# Mutating a minibinder against a DUF2190 family protein

The target was a DUF2190 family protein from Eubacteriales.

Target sequence: MAQVAFDEIGAVTATFLTTGTLKKGDVVEVSGEKTVGPCSDAGRFCGVALDVAADGAAAVQVGGFLRVKVSGEGVTPGRVSLVADGTGGVRKAAAGSGGSGGESGQECLVVSLSGKSAVILM

Starting binder sequence: SDEETRRRFFRELREVREIVRNLPDGTLRRVMGELLDFFEEFVKTSPAHTLQMLRQLRRALQQ

The predicted pose of the binder on its target:
Amino acid sequence: MAQVAFDEIGAVTATFLTTGTLKKGDVVEVSGEKTVGPCSDAGRFCGVALDVAADGAAAVQVGGFLRVKVSGEGVTPGRVSLVADGTGGVRKAAAGSGGSGGESGQECLVVSLSGKSAVILM
Amino acid sequence: SDEETRRRFFRELREVREIVRNLPDGTLRRVMGELLDFFEEFVKTSPAHTLQMLRQLRRALQQ
Repeated sequence: MAQVAFDEIGAVTATFLTTGTLKKGDVVEVSGEKTVGPCSDAGRFCGVALDVAADGAAAVQVGGFLRVKVSGEGVTPGRVSLVADGTGGVRKAAAGSGGSGGESGQECLVVSLSGKSAVILM
Repeated sequence: SDEETRRRFFRELREVREIVRNLPDGTLRRVMGELLDFFEEFVKTSPAHTLQMLRQLRRALQQ
């Protein structure tokens, strides 16, 4: 398959303070003023950490094409509803679970998939 | 203005759809077509950013 380089397309990156433990490549959510933290399983995410500094600052990509880790089944190229998987990656949102409604997920476009990594547009 | 930006977007979109239509790889052509459809949705709320993405995609496709 011919490769289109998405990394620079529309990229929007900002520096955030961090809470909790974050690693490069983890999806993140806003956890306070100018601050991001790890996502819970089934949580929503606002971006992906590109770099995490020792001083507790992180470069976070919040726009454009995000390179994220993928777990579970059902993530394929095309429109997919995604949630955070609790470990820094994403997974397909579940349709329903017992007596609760299904997971709300984020409708994303998966533009490429390679092993356990995907490029997505939120 | 946002209205002017959307007008520029749709003008350029037509050109990029032609580029995508002429891609030789059917899978890439399909996925890029879906991406352009996603951009049409985004331009309603984020016109300047979406136009920027379209222009960057165009450059990537022409390499």

Every structure described here, and every gain, loss or tie, was estimated by computation rather than measured.

## Step 1: A60->L

A60, in the binder's third helix, only grazed the target's V4, A5 and I9. With leucine there, the design ranked about level with the start, which remained the best design so far.

L60 packed against target A5 and F6, and binder L61 reached target M1. Meanwhile, binder T27 and L28 lost their contacts with target M1 and V4, respectively. The new hydrophobic packing may simply have offset what was lost.

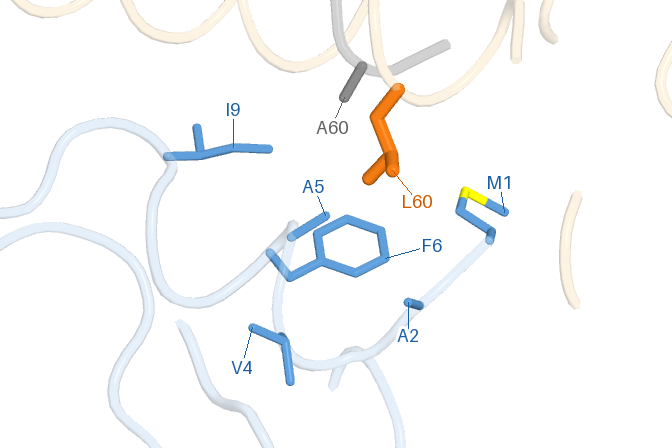
A60->L near target M1, V4, A5, F6 and I9, with the old side chain in gray, the new one in orange and target residues in blue. Each close-up shows one of several predicted models, with close polar atoms joined by dashes; the discussion ignores those that don't recur across predictions.

## Step 2: D25->W

D25 sat in a binder loop, just within reach of target M1 and A2. Swapping it for tryptophan left predicted binding essentially unchanged, and the mutation was not kept.

W25 merely brushed M1, so its large ring apparently found little to cover. Elsewhere, binder E34 gained a hydrogen bond to the backbone of target R79, while binder T27 and L28 again let go of target M1 and V4.

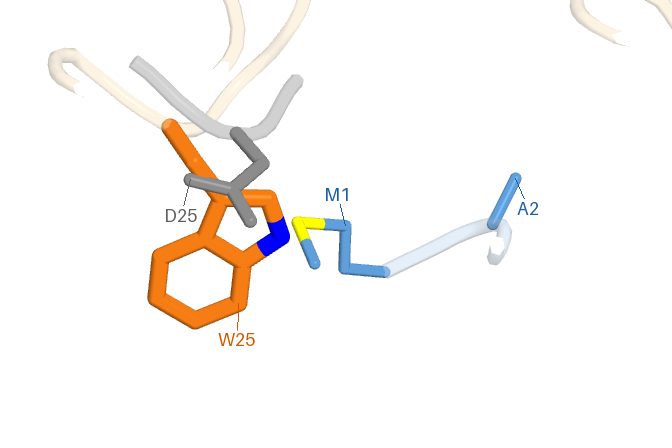
D25->W beside target M1 and A2.

## Step 3: M53->F

In helix 3 of the binder, M53 rested against target I9 and G10. The phenylalanine variant underperformed the starting design in silico.

It could not be placed reliably on the target, so its contacts are unknown. Glycine leaves the target backbone exposed, and a flexible methionine may follow that surface more easily than a rigid ring.

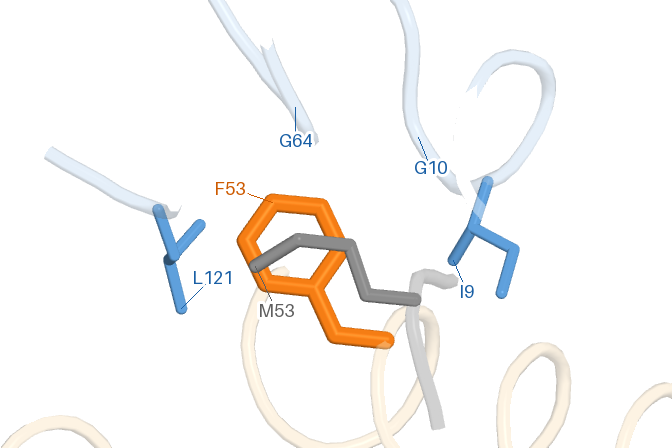
M53->F with target I9, G10, G64 and L121.

## Step 4: H49->E/Q56->M

Both mutations fell in helix 3. Binder H49 had hydrogen-bonded to the backbone of target G10, while Q56 had bonded to the backbone of E8 and G10 and leaned on I9. The pair was inferior by the score and was dropped.

No trustworthy complex emerged. Methionine lacks glutamine's amide, and a charged glutamate cannot donate a hydrogen bond, so poorer pairing with this target loop is plausible. Neither mutation was tested alone.

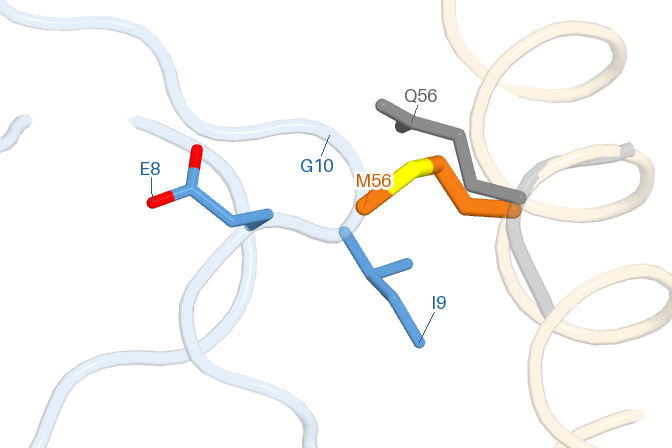
Q56->M near target E8, I9 and G10, with the variant overlaid on the earlier design's pose.

## Step 5: V31->E/F39->D

Two hydrophobic residues in the binder's second helix became acidic: V31, which touched target V111, and F39, which touched L121. Predicted binding was weaker than for the start.

The variant's placement was uncertain. Burying a carboxylate against nonpolar side chains strips away its water without offering a polar partner, which probably hurt here, although the cost cannot be divided between the two positions.

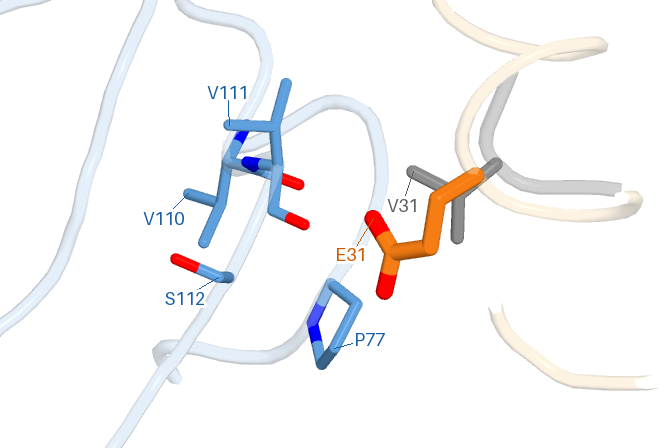
V31->E among target P77, V110, V111 and S112, with the variant superimposed on the earlier design's pose.

## Step 6: M53->Y

This step put tyrosine in place of binder M53, the methionine lying against target I9 and G10. The design ranked worse than the start.

As with phenylalanine, there was no dependable binding geometry. Adding a hydroxyl did not rescue the ring, which suggests that the trouble lay in its size or stiffness.

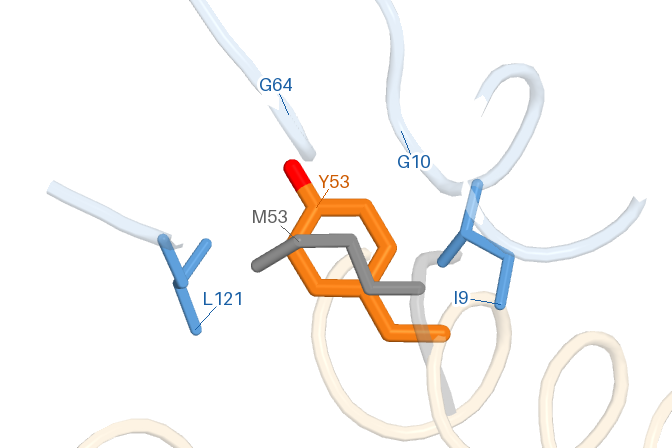
M53->Y alongside target I9, G10, G64 and L121.

## Step 7: E34->F

Binder E34, in helix 2, made only glancing contact with target G78, R79 and L109. Changing it to phenylalanine weakened predicted binding, so the glutamate stayed.

The model gave no reliable position for the ring. A polar side chain may suit the neighborhood of R79 better than an aromatic one, even with the hydrophobic L109 close by.

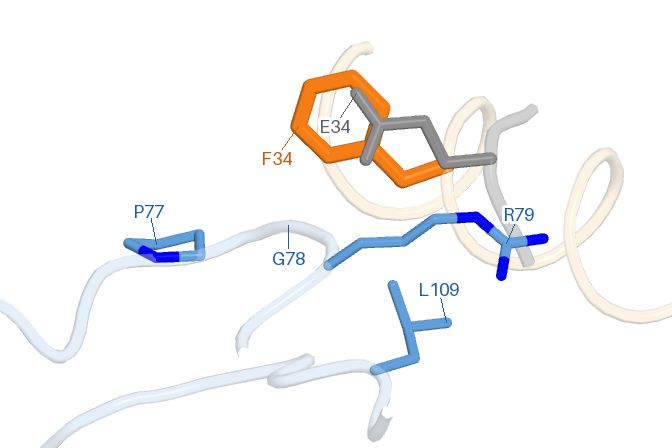
E34->F near target P77, G78, R79 and L109.

## Step 8: F38->W

F38, also in binder helix 2, lay against target R79, C108, L109 and L121. Tryptophan was neither superior nor inferior by the score and was not carried forward.

W38 touched the same target residues, while binder T27 lost its contact with target M1. The site seemed to have room for a larger ring but nothing more to offer it.

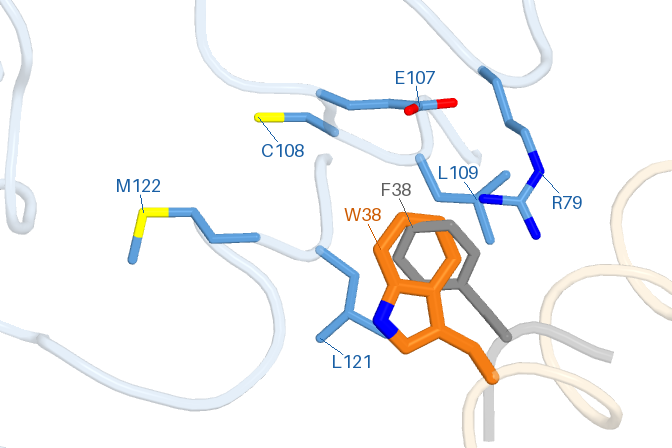
F38->W with target R79, C108, L109 and L121.

## Step 9: Q56->V

Here valine replaced binder Q56, which had contacted target I9 and hydrogen-bonded to the backbone of E8 and G10. In silico, the variant underperformed the start.

Its bound arrangement was unresolved. Valine's side chain cannot form those hydrogen bonds, and its branching next to the backbone is unfavorable in a helix. Either could have contributed.

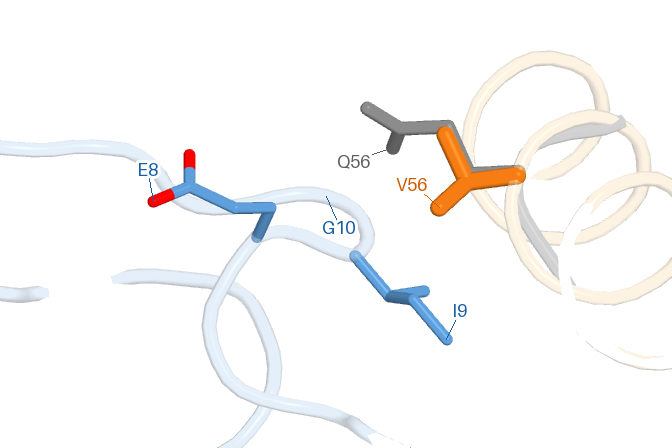
Q56->V beside target E8, I9 and G10, with the variant placed on the earlier design's pose.

## Step 10: E34->Y

Binder E34, at the fringe of target G78, R79 and L109, now became tyrosine. The result was inferior by the score, leaving the start as the best design so far.

Again, the complex was too uncertain to read. Both aromatic replacements had fared poorly, consistent with a site that disfavors bulky rings even when they carry a polar tip.

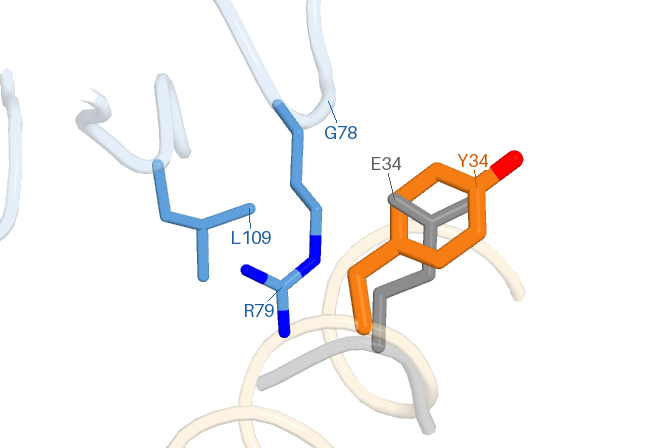
E34->Y next to target G78, R79 and L109.

## Step 11: F38->I

Isoleucine replaced the binder's F38, whose ring had spanned target R79, C108, L109 and L121. This variant outperformed the start in silico and became the best design so far.

I38 packed only against L109, and binder V31 gained a contact with that same leucine. A smaller aliphatic side chain may have let helix 2 settle more comfortably around L109. The residue itself touched less of the target than before, so breadth of contact was a poor guide to fit.

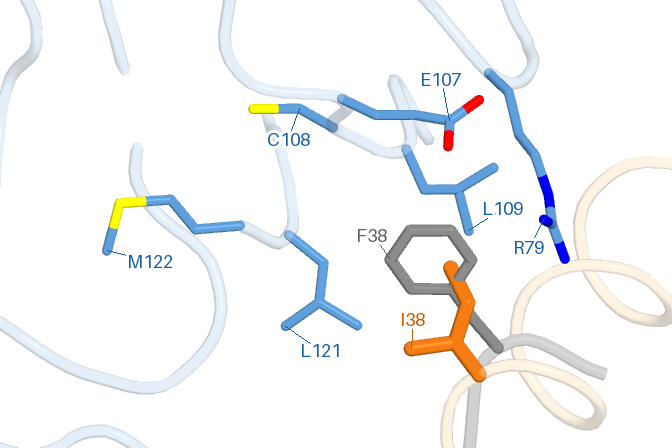
F38->I among target R79, C108, L109 and L121.

## Step 12: F42->R

With I38 in place, binder F42, which rested on target L121 from helix 2, was changed to arginine. Predicted binding became much stronger, and the mutation was carried forward.

R42 kept the L121 contact and added a hydrogen bond to the backbone of M122, the target's last residue. Other contacts appeared too: binder F39 with target F65, H49 with V12, and L57 with F6. Arginine probably suited this spot because its hydrocarbon stem could cover leucine while its tip donated a hydrogen bond, something phenylalanine cannot do.

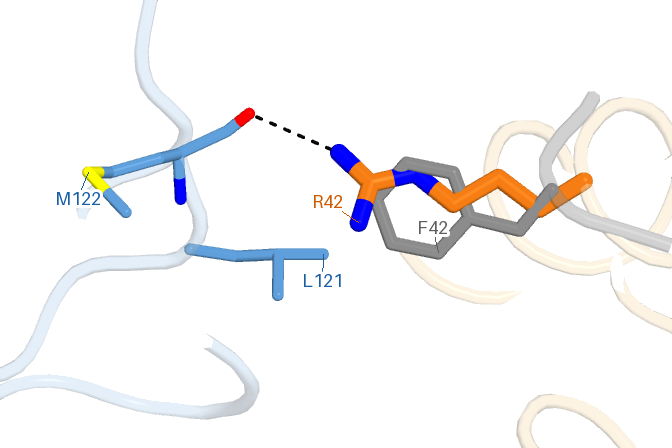
F42->R beside target L121 and M122.

## Step 13: L35->Y/I38->T

In the best design so far, binder L35 touched target F65 and L109, and I38, a helical turn away, now touched R79 and L109. Mutating them to tyrosine and threonine gave a design that ranked far worse, and neither change was kept.

No credible placement was found. Tyrosine may have crowded the interface, and threonine may have been too small and polar to cover L109, but their effects could not be separated.

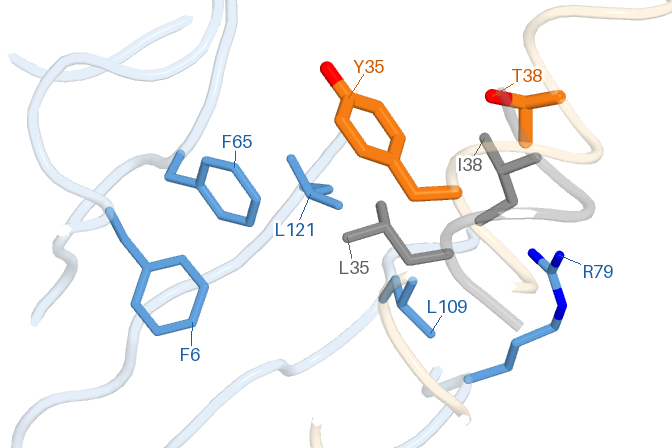
L35->Y/I38->T with target F6, F65, R79, L109 and L121.

## Step 14: E34->Q/L35->A

By this point binder E34 packed against target L109, while its neighbor L35 contacted F65 and L109. The variant with glutamine and alanine was superior by the score and became the best design so far, retaining I38 and R42.

Q34 stayed on L109, whereas A35 hardly reached it. Binder L28 and L61 gained contacts with target F6, and binder F39 with target L121. Trimming position 35 may have let the surrounding residues seat better, or a neutral amide may have suited L109 better than a charge. Since the mutations came together, neither can take the credit alone.

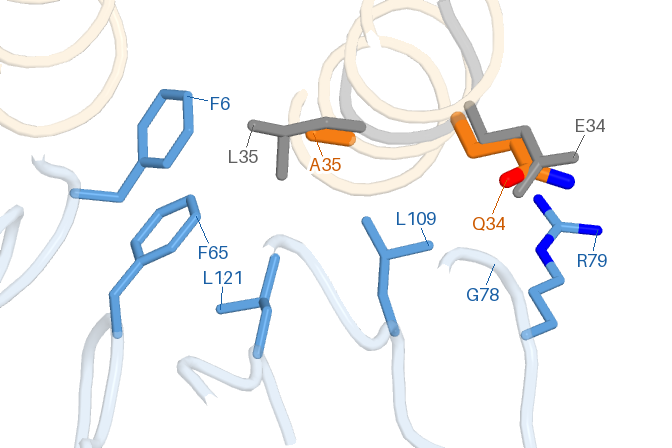
E34->Q/L35->A near target F6, F65, R79, L109 and L121.

## Step 15: M53->W

Binder M53, still lying against target I9 and G10, was replaced with tryptophan. Predicted binding was far weaker than for the step 14 design.

W53 reached target G10, G64 and L121, and binder M32 and A60 picked up V111 and F6, respectively. However, binder F39 and R42 both lost L121, and H49 lost its hydrogen bond to G10. The ring seems to have displaced useful interactions to make its own, in keeping with the poor showing of the other aromatics here.

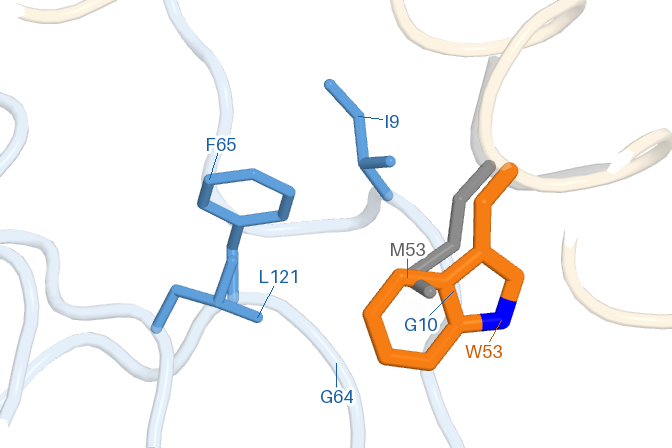
M53->W among target I9, G10, G64, F65 and L121.

## Step 16: L61->W

Near the end of helix 3, binder L61 packed against target F6. Tryptophan at this position underperformed by a wide margin in silico and was discarded.

W61 contacted target V4 instead. Binder L28 also lost F6, and binder R30 lost a hydrogen bond to the backbone of target P77. The large ring probably did not fit the cluster around F6 and disturbed the neighboring helix.

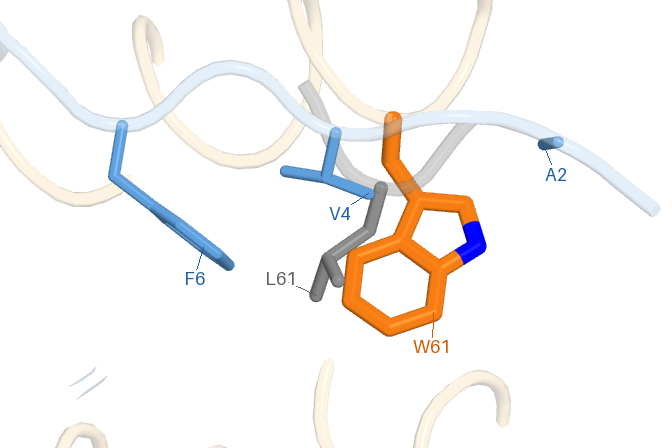
L61->W near target A2, V4 and F6.

## Step 17: Q56->G

Glycine removed the side chain of binder Q56, which in this background touched target I9 and hydrogen-bonded to the backbone of G10. The variant ranked about the same as the best design so far, and Q56 was retained.

G56 scarcely met I9, and binder M53 and L57 lost their contacts with G10 and I9, respectively. In exchange, binder Q52 reached target G10, M32 reached V111, and A60 reached F6, which may have compensated. Q56's hydrogen bond thus looked dispensable here, so valine's earlier cost may have reflected its shape or the different background.

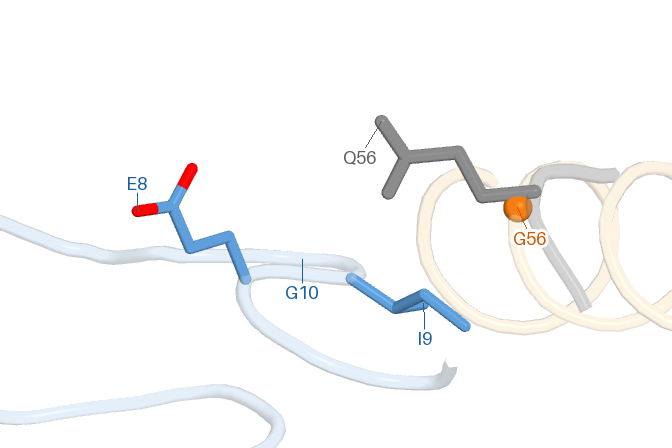
Q56->G beside target E8, I9 and G10.

## The final design and what the predictions favor

The best design overall came from step 14. It carried E34->Q/L35->A/F38->I/F42->R, ranked far better than the start and had a confidently predicted interface.

Final binder sequence: SDEETRRRFFRELREVREIVRNLPDGTLRRVMGQALDIFEERVKTSPAHTLQMLRQLRRALQQ

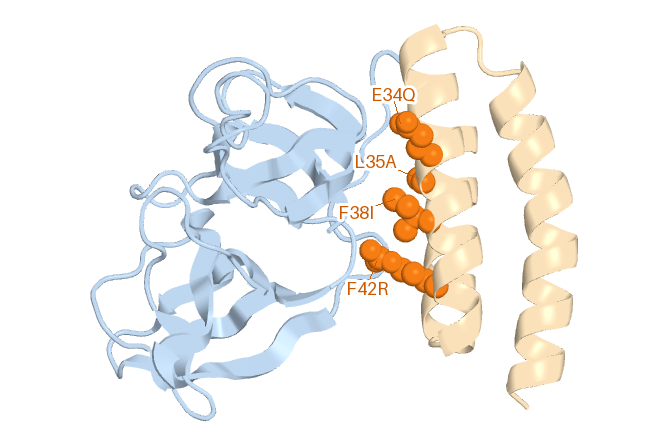
The whole final complex, with the target in pale blue, the binder in pale orange and side chains that differ from the start as orange spheres.

The predictions favor a mostly hydrophobic face on binder helix 2, with V31, I38 and F39 covering the target's strand residues L109, V111 and L121. At position 38, isoleucine did better than either aromatic residue. Polar groups bordered this patch, with binder R30 bonding to the backbone of target P77 and R42 to that of M122. Arginine at 42, which also covered L121, gave the largest predicted gain. Glutamine at 34 and a small alanine at 35 were favored as a pair.

On the target's N-terminal loop, the favored arrangement surrounded F6 with the binder's nonpolar L28, M32, L57 and L61. A flexible methionine at 53 lay over target I9 and G10, and binder H49 and Q56 hydrogen-bonded to the G10 backbone, although Q56 could give way to glycine in the final background.

The predictions argue against aromatic rings at binder positions 34 and 53, tryptophan at 61 and valine at 56. They also disfavor V31->E/F39->D, H49->E/Q56->M and L35->Y/I38->T, each tested only as a pair. Overall, they favor modestly sized side chains that fit the hydrophobic surface, with hydrogen-bond donors placed where the target's backbone is exposed.